User: The target is a bacterial YcfA family protein, possibly a single domain of it. What site does this 83-residue minibinder cover?

Target sequence: MPKLPRVSTQKTVKTLEKLGFVQIRQKGSHLILKKQLKSEEGKIIEVGCVIPLQRKTLTVGTLKNILN

Starting binder sequence: HPRAAIEVAERELASLALGEDVRRMAEVARDSPEVRALVYATVLISIDPERGRRVIERLERAFENNPGVRRFLRELRAYYDSQ

Predicted complex (target, then binder):
């Protein structure tokens, strides 16, 4: 019985949100988040992050945000 | 060891001129080396897939006794390998 993946995934998503990443959409079994970062030279870089999802590892609140 | 692999990921991100963002990531995820590793891995592979893959493989070895972290990293790497 896997115990850890759900907790680690949820906490990783929350941490990325605290860092300014925004949930954009779900693509299949993957959640997509994006943020614009500013390099030390002032250049704007868009970072898209992919979080692998497990069907049983998402909370109801997270799913509602993705589907909205 | 997890600490050493995490420091490699931090160095790689800093070498991409993202030093301030790395410091913020480390601060926000200070209490969980696991979450810090996952955040670094997912950010790095999205910016520089080749470096990201190498760092992810290192992190997979460092976290071999943590199935949740290892599975997350393996799935992340597989996603980018299929692109």
């Amino acid at each position: 019985m896997p115990k850890l993946p759900r907790v680690s995934t949820q906490k990783t998503v929350k941490t990325l949100e605290k860092l300014g990443f925004v949930q954009i959409r779900q693509k299949g079994s993957h959640l997509i988040l994006k943020k614009q970062l500013k390099s030390e030279e002032g250049k704007i870089i868009e970072v898209g992050c992919v979080i692998p999802l497990q069907r049983k590892t998402l909370t109801v609140g997270t799913l509602k945000n993705i589907l909205n | 060891h997890p600490r050493a692999a995490i420091e490699v990921a931090e160095r790689e991100l800093a070498s991409l001129a993202l030093g301030e963002d790395v410091r913020r990531m480390a601060e926000v995820a200070r209490d969980s080396p696991e979450v810090r590793a996952l955040v670094y891995a997912t950010v790095l592979i999205s910016i520089d897939p080749e470096r990201g893959r190498r760092v992810i493989e290192r992190l997979e070895r460092a976290f071999e006794n943590n199935p949740g972290v290892r599975r997350f990293l393996r799935e992340l790497r597989a996603y980018y390998d299929s692109q």

Advisor: The site spans a helical stretch of the target, including T15, L16 and L19, and strands carrying L37 and V47 through P52. Binder helices 2, 3 and 5 lie against this largely nonpolar surface. All structures and binding outcomes here are computed, not measured. Each round edits the parent sequence, meaning the best design so far.

User: What do D21F and V28L do in round 1?

Advisor: Together they are predicted to boost binding, and both enter the parent sequence. In binder helix 2, D21 touches only target L37, whereas the new phenylalanine also reaches target L19 and F21. Binder L28 keeps target L19 but loses K18. Nearby, binder M25 gains target T15, while binder V39 and V43 lose target T15 and F21, respectively. A ring plausibly suits this greasy patch better than a charge, though neither edit is tested alone.

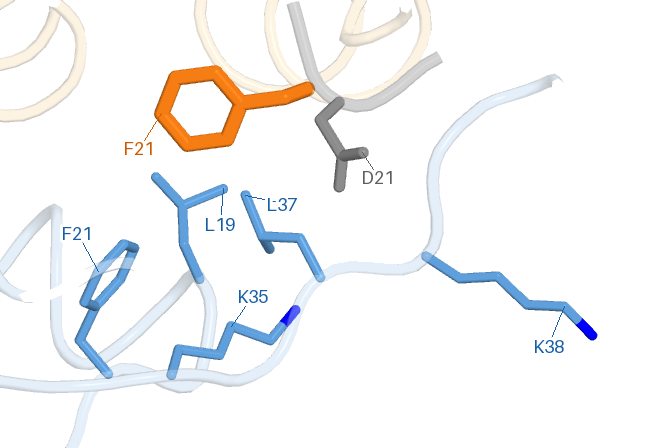
Binder edit D21F, with the old side chain gray, the new one orange, and target residues including L19, F21 and L37 blue. Throughout, dashed lines are the polar contacts of just the one model drawn; the description keeps to bonds found in a majority of the models.

User: What about L38A and Y80F in round 2?

Advisor: This variant ranks far lower. L38 in binder helix 3 only grazes target T12, and Y80 in helix 5 rests on target V50. The edits remove bulk and a hydroxyl, but the variant cannot be placed reliably, so which loss matters is unclear.

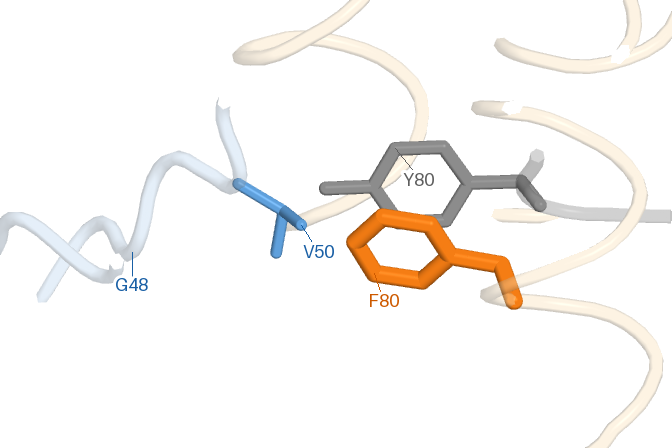
Binder edit Y80F beside target G48 and V50.

User: How do A17G and V43I fare in round 3?

Advisor: They rank higher and are carried forward. Glycine at binder loop position 17 keeps the backbone hydrogen bond to target E40 but gives up alanine's contact with E41. In helix 3, isoleucine adds target F21 to valine's V47 and C49, and binder I47 gains target I45. Either a more flexible loop or fuller packing could be responsible.

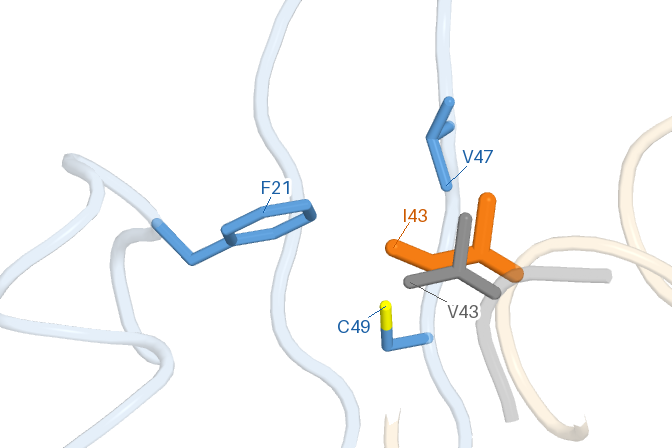
Binder edit V43I with target F21, V47 and C49.

User: Round 4 pairs F21D with R24E. What happens?

Advisor: Predicted binding diminishes sharply, so the parent sequence stays. Both helix 2 residues lie against target L19, and binder F21 also meets target L37. The variant's position is uncertain, but two carboxylates are probably poor partners for these leucines.

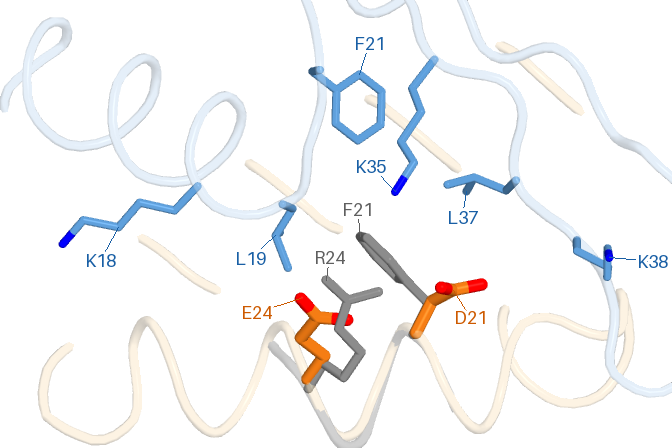
Binder edits F21D and R24E laid onto the earlier design's pose, near target L19, F21 and L37.

User: And L28I with I47Y in round 5?

Advisor: The pair ranks much lower. In the current parent sequence, L28 touches target T15, K18 and L19, while I47 in helix 3 touches target I45 and V47. No dependable arrangement emerges for the variant. Branching near the backbone at 28 or a bulky ring at 47 might spoil the fit.

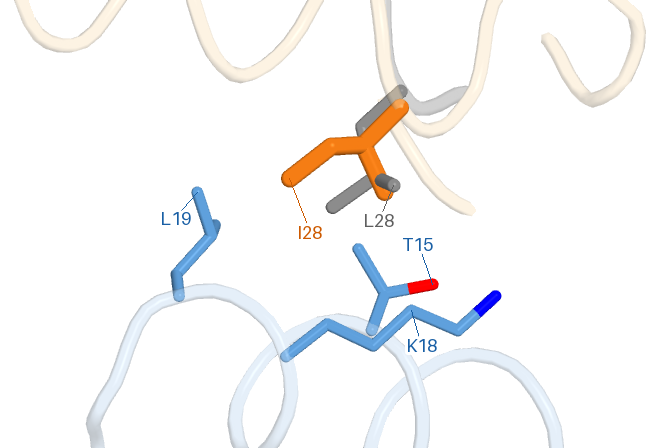
Binder edit L28I with target T15, K18 and L19.

User: What comes of R24H and S46R in round 6?

Advisor: They are predicted to diminish binding greatly. Binder R24 leans on target L19, and S46 in helix 3 hydrogen-bonds to the backbone of target G48. Arginine may be too long for a spot so near the strand, but the new contacts are unresolved and histidine could contribute.

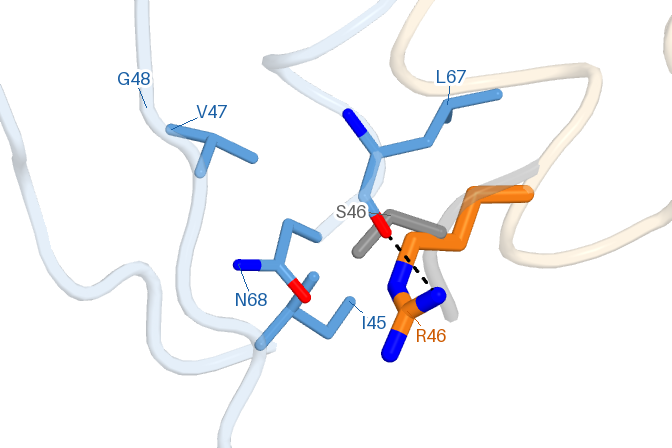
Binder edit S46R near target I45, V47 and G48.

User: Round 7 is E20R alone. How does it compare?

Advisor: It ranks far below the parent sequence. This helix 2 position keeps its backbone hydrogen bond to target E40, but binder F21 loses target L37 and binder I43 loses target C49. Although a positive charge near a glutamate looks attractive, the cost may lie in disturbed packing elsewhere.

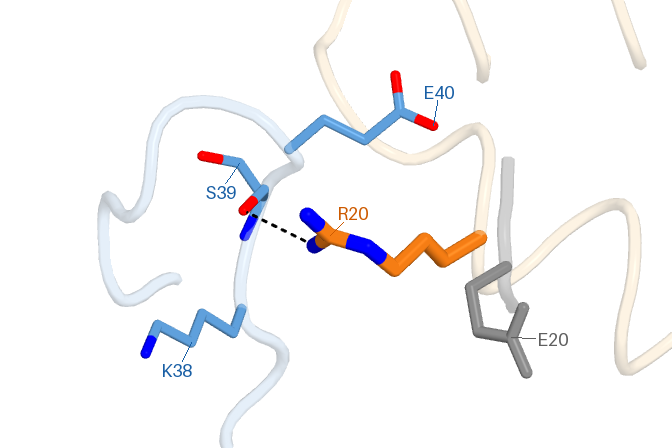
Binder edit E20R beside target K38, S39 and E40.

User: What about G17A and E75Y in round 8?

Advisor: Binding is expected to diminish steeply. Binder G17 bonds backbone to backbone with target E40, and E75 in helix 5 lies against target P52. Both edits add bulk, and without a trustworthy model of the complex, this round cannot separate their effects.

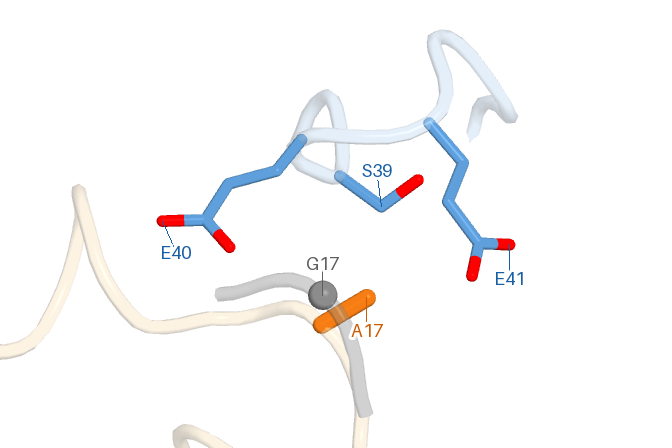
Binder edit G17A with target S39, E40 and E41.

User: What does V69M do in round 9?

Advisor: It ranks far lower. Valine and methionine at this helix 5 position both touch target V7, so the contacts do not explain the drop.

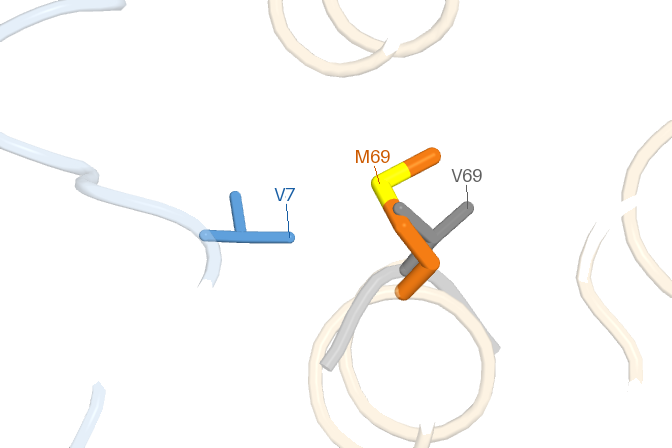
Binder edit V69M next to target V7.

User: And L18Q with V35S in round 10?

Advisor: These are predicted to diminish binding substantially. L18 in binder helix 2 sits against target L37 and I45, and V35 in helix 3 against target K11 and T15. Where the variant sits is unclear, but both edits make nonpolar side chains polar, which probably makes their burial less favorable.

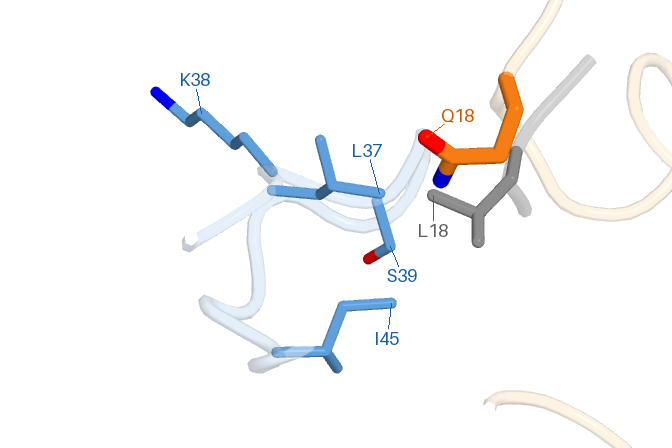
Binder edit L18Q near target L37 and I45.

User: How do P2L and R71E fare in round 11?

Advisor: Predicted binding is essentially unchanged, and neither is kept. Position 2 in binder helix 1 has no lasting target contact with either residue. Position 71 in helix 5 just brushes target Q54 before and after, which may be why reversing its charge is tolerated.

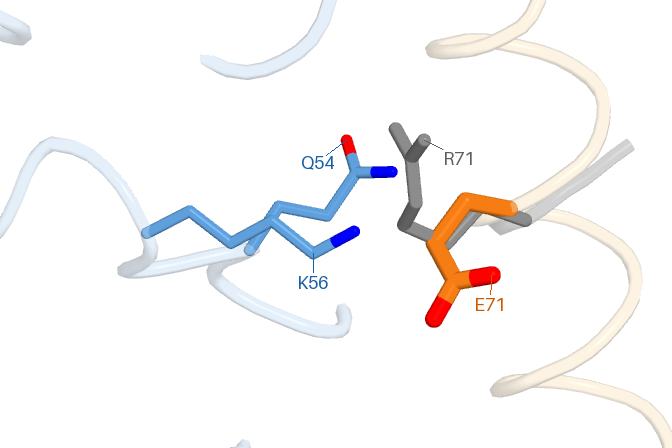
Binder edit R71E with target Q54 and K56.

User: What about Y80E in round 12?

Advisor: The design ranks much lower. The binder's tyrosine covers target V50, while the glutamate variant has no reliable placement. A charged group is probably a poor substitute for a ring here. Round 2 keeps the ring and also drops, but L38A clouds that comparison.

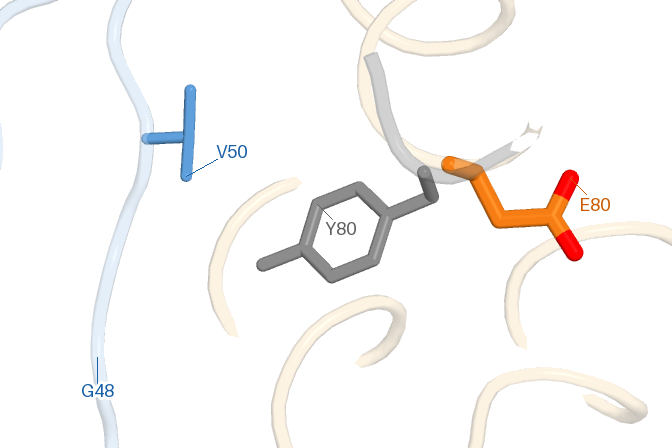
Binder edit Y80E laid onto the earlier design's pose, beside target G48 and V50.

User: Round 13 is F72L. What is the result?

Advisor: It is predicted to diminish binding markedly. F72 in binder helix 5 contacts target I51 and P52. Leucine keeps P52 but trades I51 for target T9 and Q54. Binder V35 gains target T12, while binder I43 and L76 lose target F21 and V50, respectively. The ring seems to seat the helix in a way that supports other hydrophobic contacts.

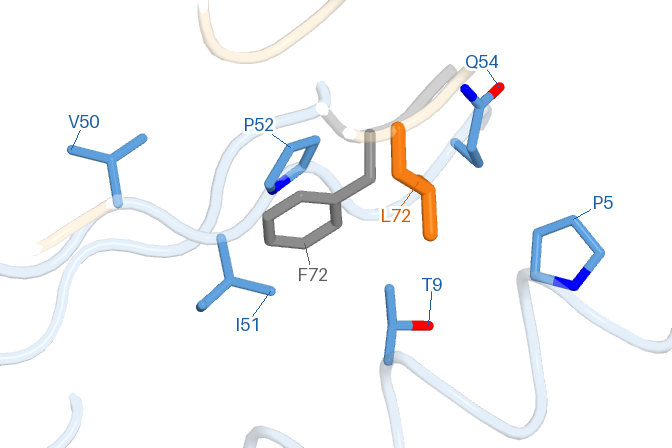
Binder edit F72L among target T9, I51, P52 and Q54.

User: What do L76Y and Q83M do in round 14?

Advisor: They rank far lower. L76 in binder helix 5 meets target V50, whereas Q83 at the chain's end only skims target K27. Crowding by tyrosine is a reasonable suspect, but the edits come together and the resulting geometry is uncertain.

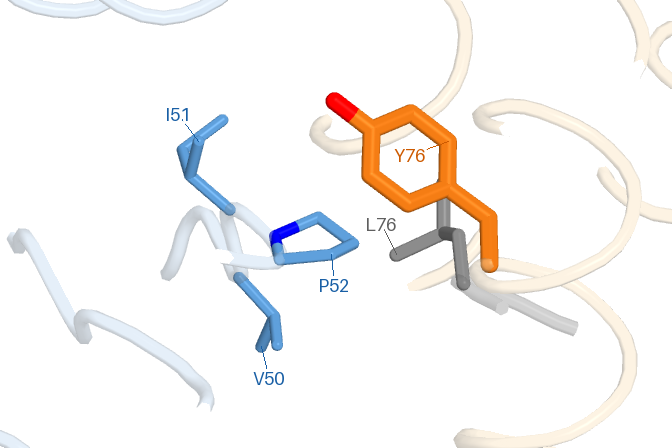
Binder edit L76Y with target V50, I51 and P52.

User: And Y79L in round 15?

Advisor: Modelled binding diminishes greatly. Y79 in binder helix 5 spans target H30 and V50. The variant settles into no convincing pose, perhaps because leucine lacks the reach and flat face to cover both.

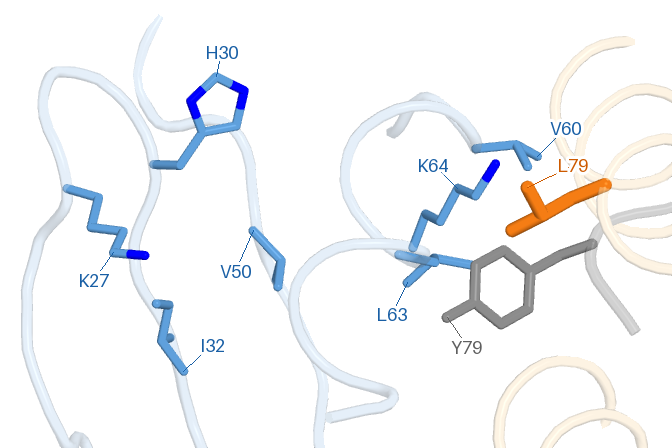
Binder edit Y79L near target H30, I32 and V50.

User: How about T42A and R54E in round 16?

Advisor: This pair ranks much lower. T42 in binder helix 3 touches target C49 and hydrogen-bonds to the backbone of target V50, while R54 in helix 4 has no consistent target contact. The new interface is unresolved. Losing threonine's hydroxyl is a plausible cause, though the charge reversal could affect the binder itself.

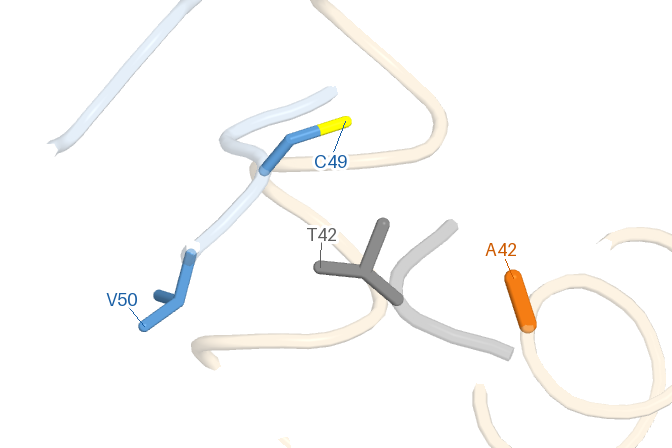
Binder edit T42A laid onto the earlier design's pose, with target C49 and V50.

User: Round 17 takes E75Y by itself. What happens?

Advisor: It is predicted to diminish binding sharply. Glutamate lies against target P52, and the tyrosine variant cannot be positioned with confidence, possibly because the ring lacks room. This edit alone could account for round 8, which therefore says little about G17A.

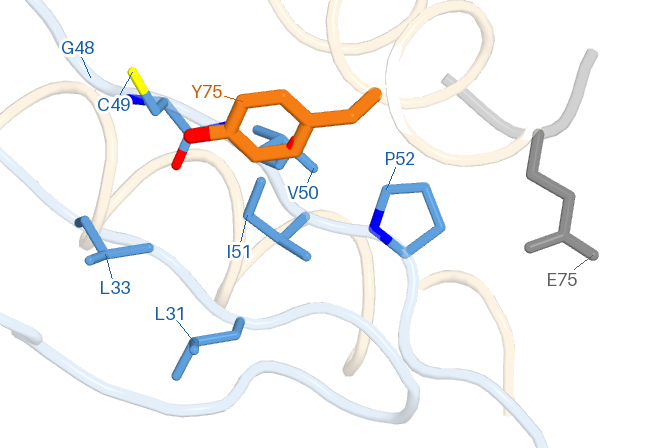
Binder edit E75Y laid onto the earlier design's pose, near target V50, I51 and P52.

User: What does V69G do in round 18?

Advisor: It is predicted to boost binding and joins the parent sequence. Valine touches target V7, while glycine makes no persistent target contact. Since the larger methionine ranks far lower, removing bulk may let helix 5 settle better, although the contacts alone do not show this.

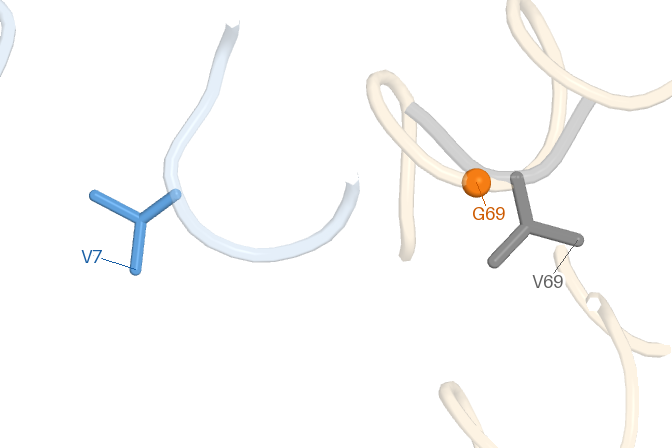
Binder edit V69G next to target V7.

User: And I43V in round 19?

Advisor: It ranks higher and is kept, restoring the starting residue. Isoleucine touches target F21, V47 and C49, and valine only V47, so the contacts offer no clear reason. The result suggests that A17G supplies the gain in round 3, though position 69 differs between the two comparisons.

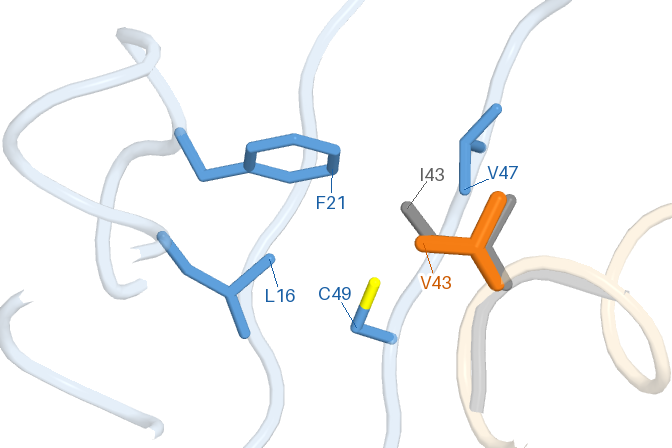
Binder edit I43V with target L16, F21, V47 and C49.

User: Which design ranks highest overall?

Advisor: The round 19 design, which carries A17G, D21F, V28L and V69G. It ranks far higher than the start and its interface is predicted with confidence, though whether it really binds is unknown.

Final binder sequence: HPRAAIEVAERELASLGLGEFVRRMAELARDSPEVRALVYATVLISIDPERGRRVIERLERAFENNPGGRRFLRELRAYYDSQ

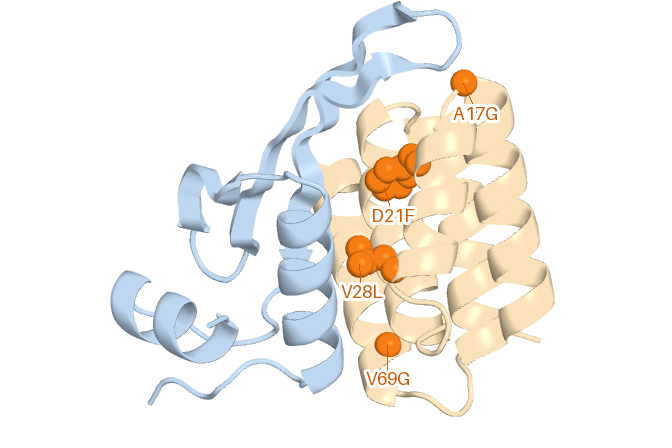
The whole final complex, with the target pale blue, the binder pale orange and side chains that differ from the start as orange spheres.

User: What does this target want from a binder?

Advisor: The predictions favor broad hydrophobic coverage with a few well-placed polar groups. On binder helix 2, that means L18, F21, M25 and L28 over the surface formed by target T15, L19, F21, L37 and I45. Beside them, binder G17 and E20 make backbone hydrogen bonds with target E40, and binder R23 forms a salt bridge to it.

On helix 3, they favor compact nonpolar residues at V35, V39, V43 and I47, with the small hydroxyl-bearing T42 and S46 bonding to the target backbone at V50 and G48. Binder E34 adds a salt bridge to target R6, though no round tests it.

On helix 5, they favor aromatic F72 against target I51 and P52, and L76, Y79 and Y80 around target V50. In the final model, binder Y80 also hydrogen-bonds to the backbone of target G48.

More contact is not always preferred, since glycine outranks valine at binder position 69 and valine outranks isoleucine at 43. Single edits argue against arginine at 20, methionine at 69, tyrosine at 75, leucine at 72 or 79, and glutamate at 80. Paired edits suggest, less firmly, avoiding polar or charged replacements at 18, 21 and 35, loss of the hydroxyl at 42, and bulky side chains at 46, 47 and 76.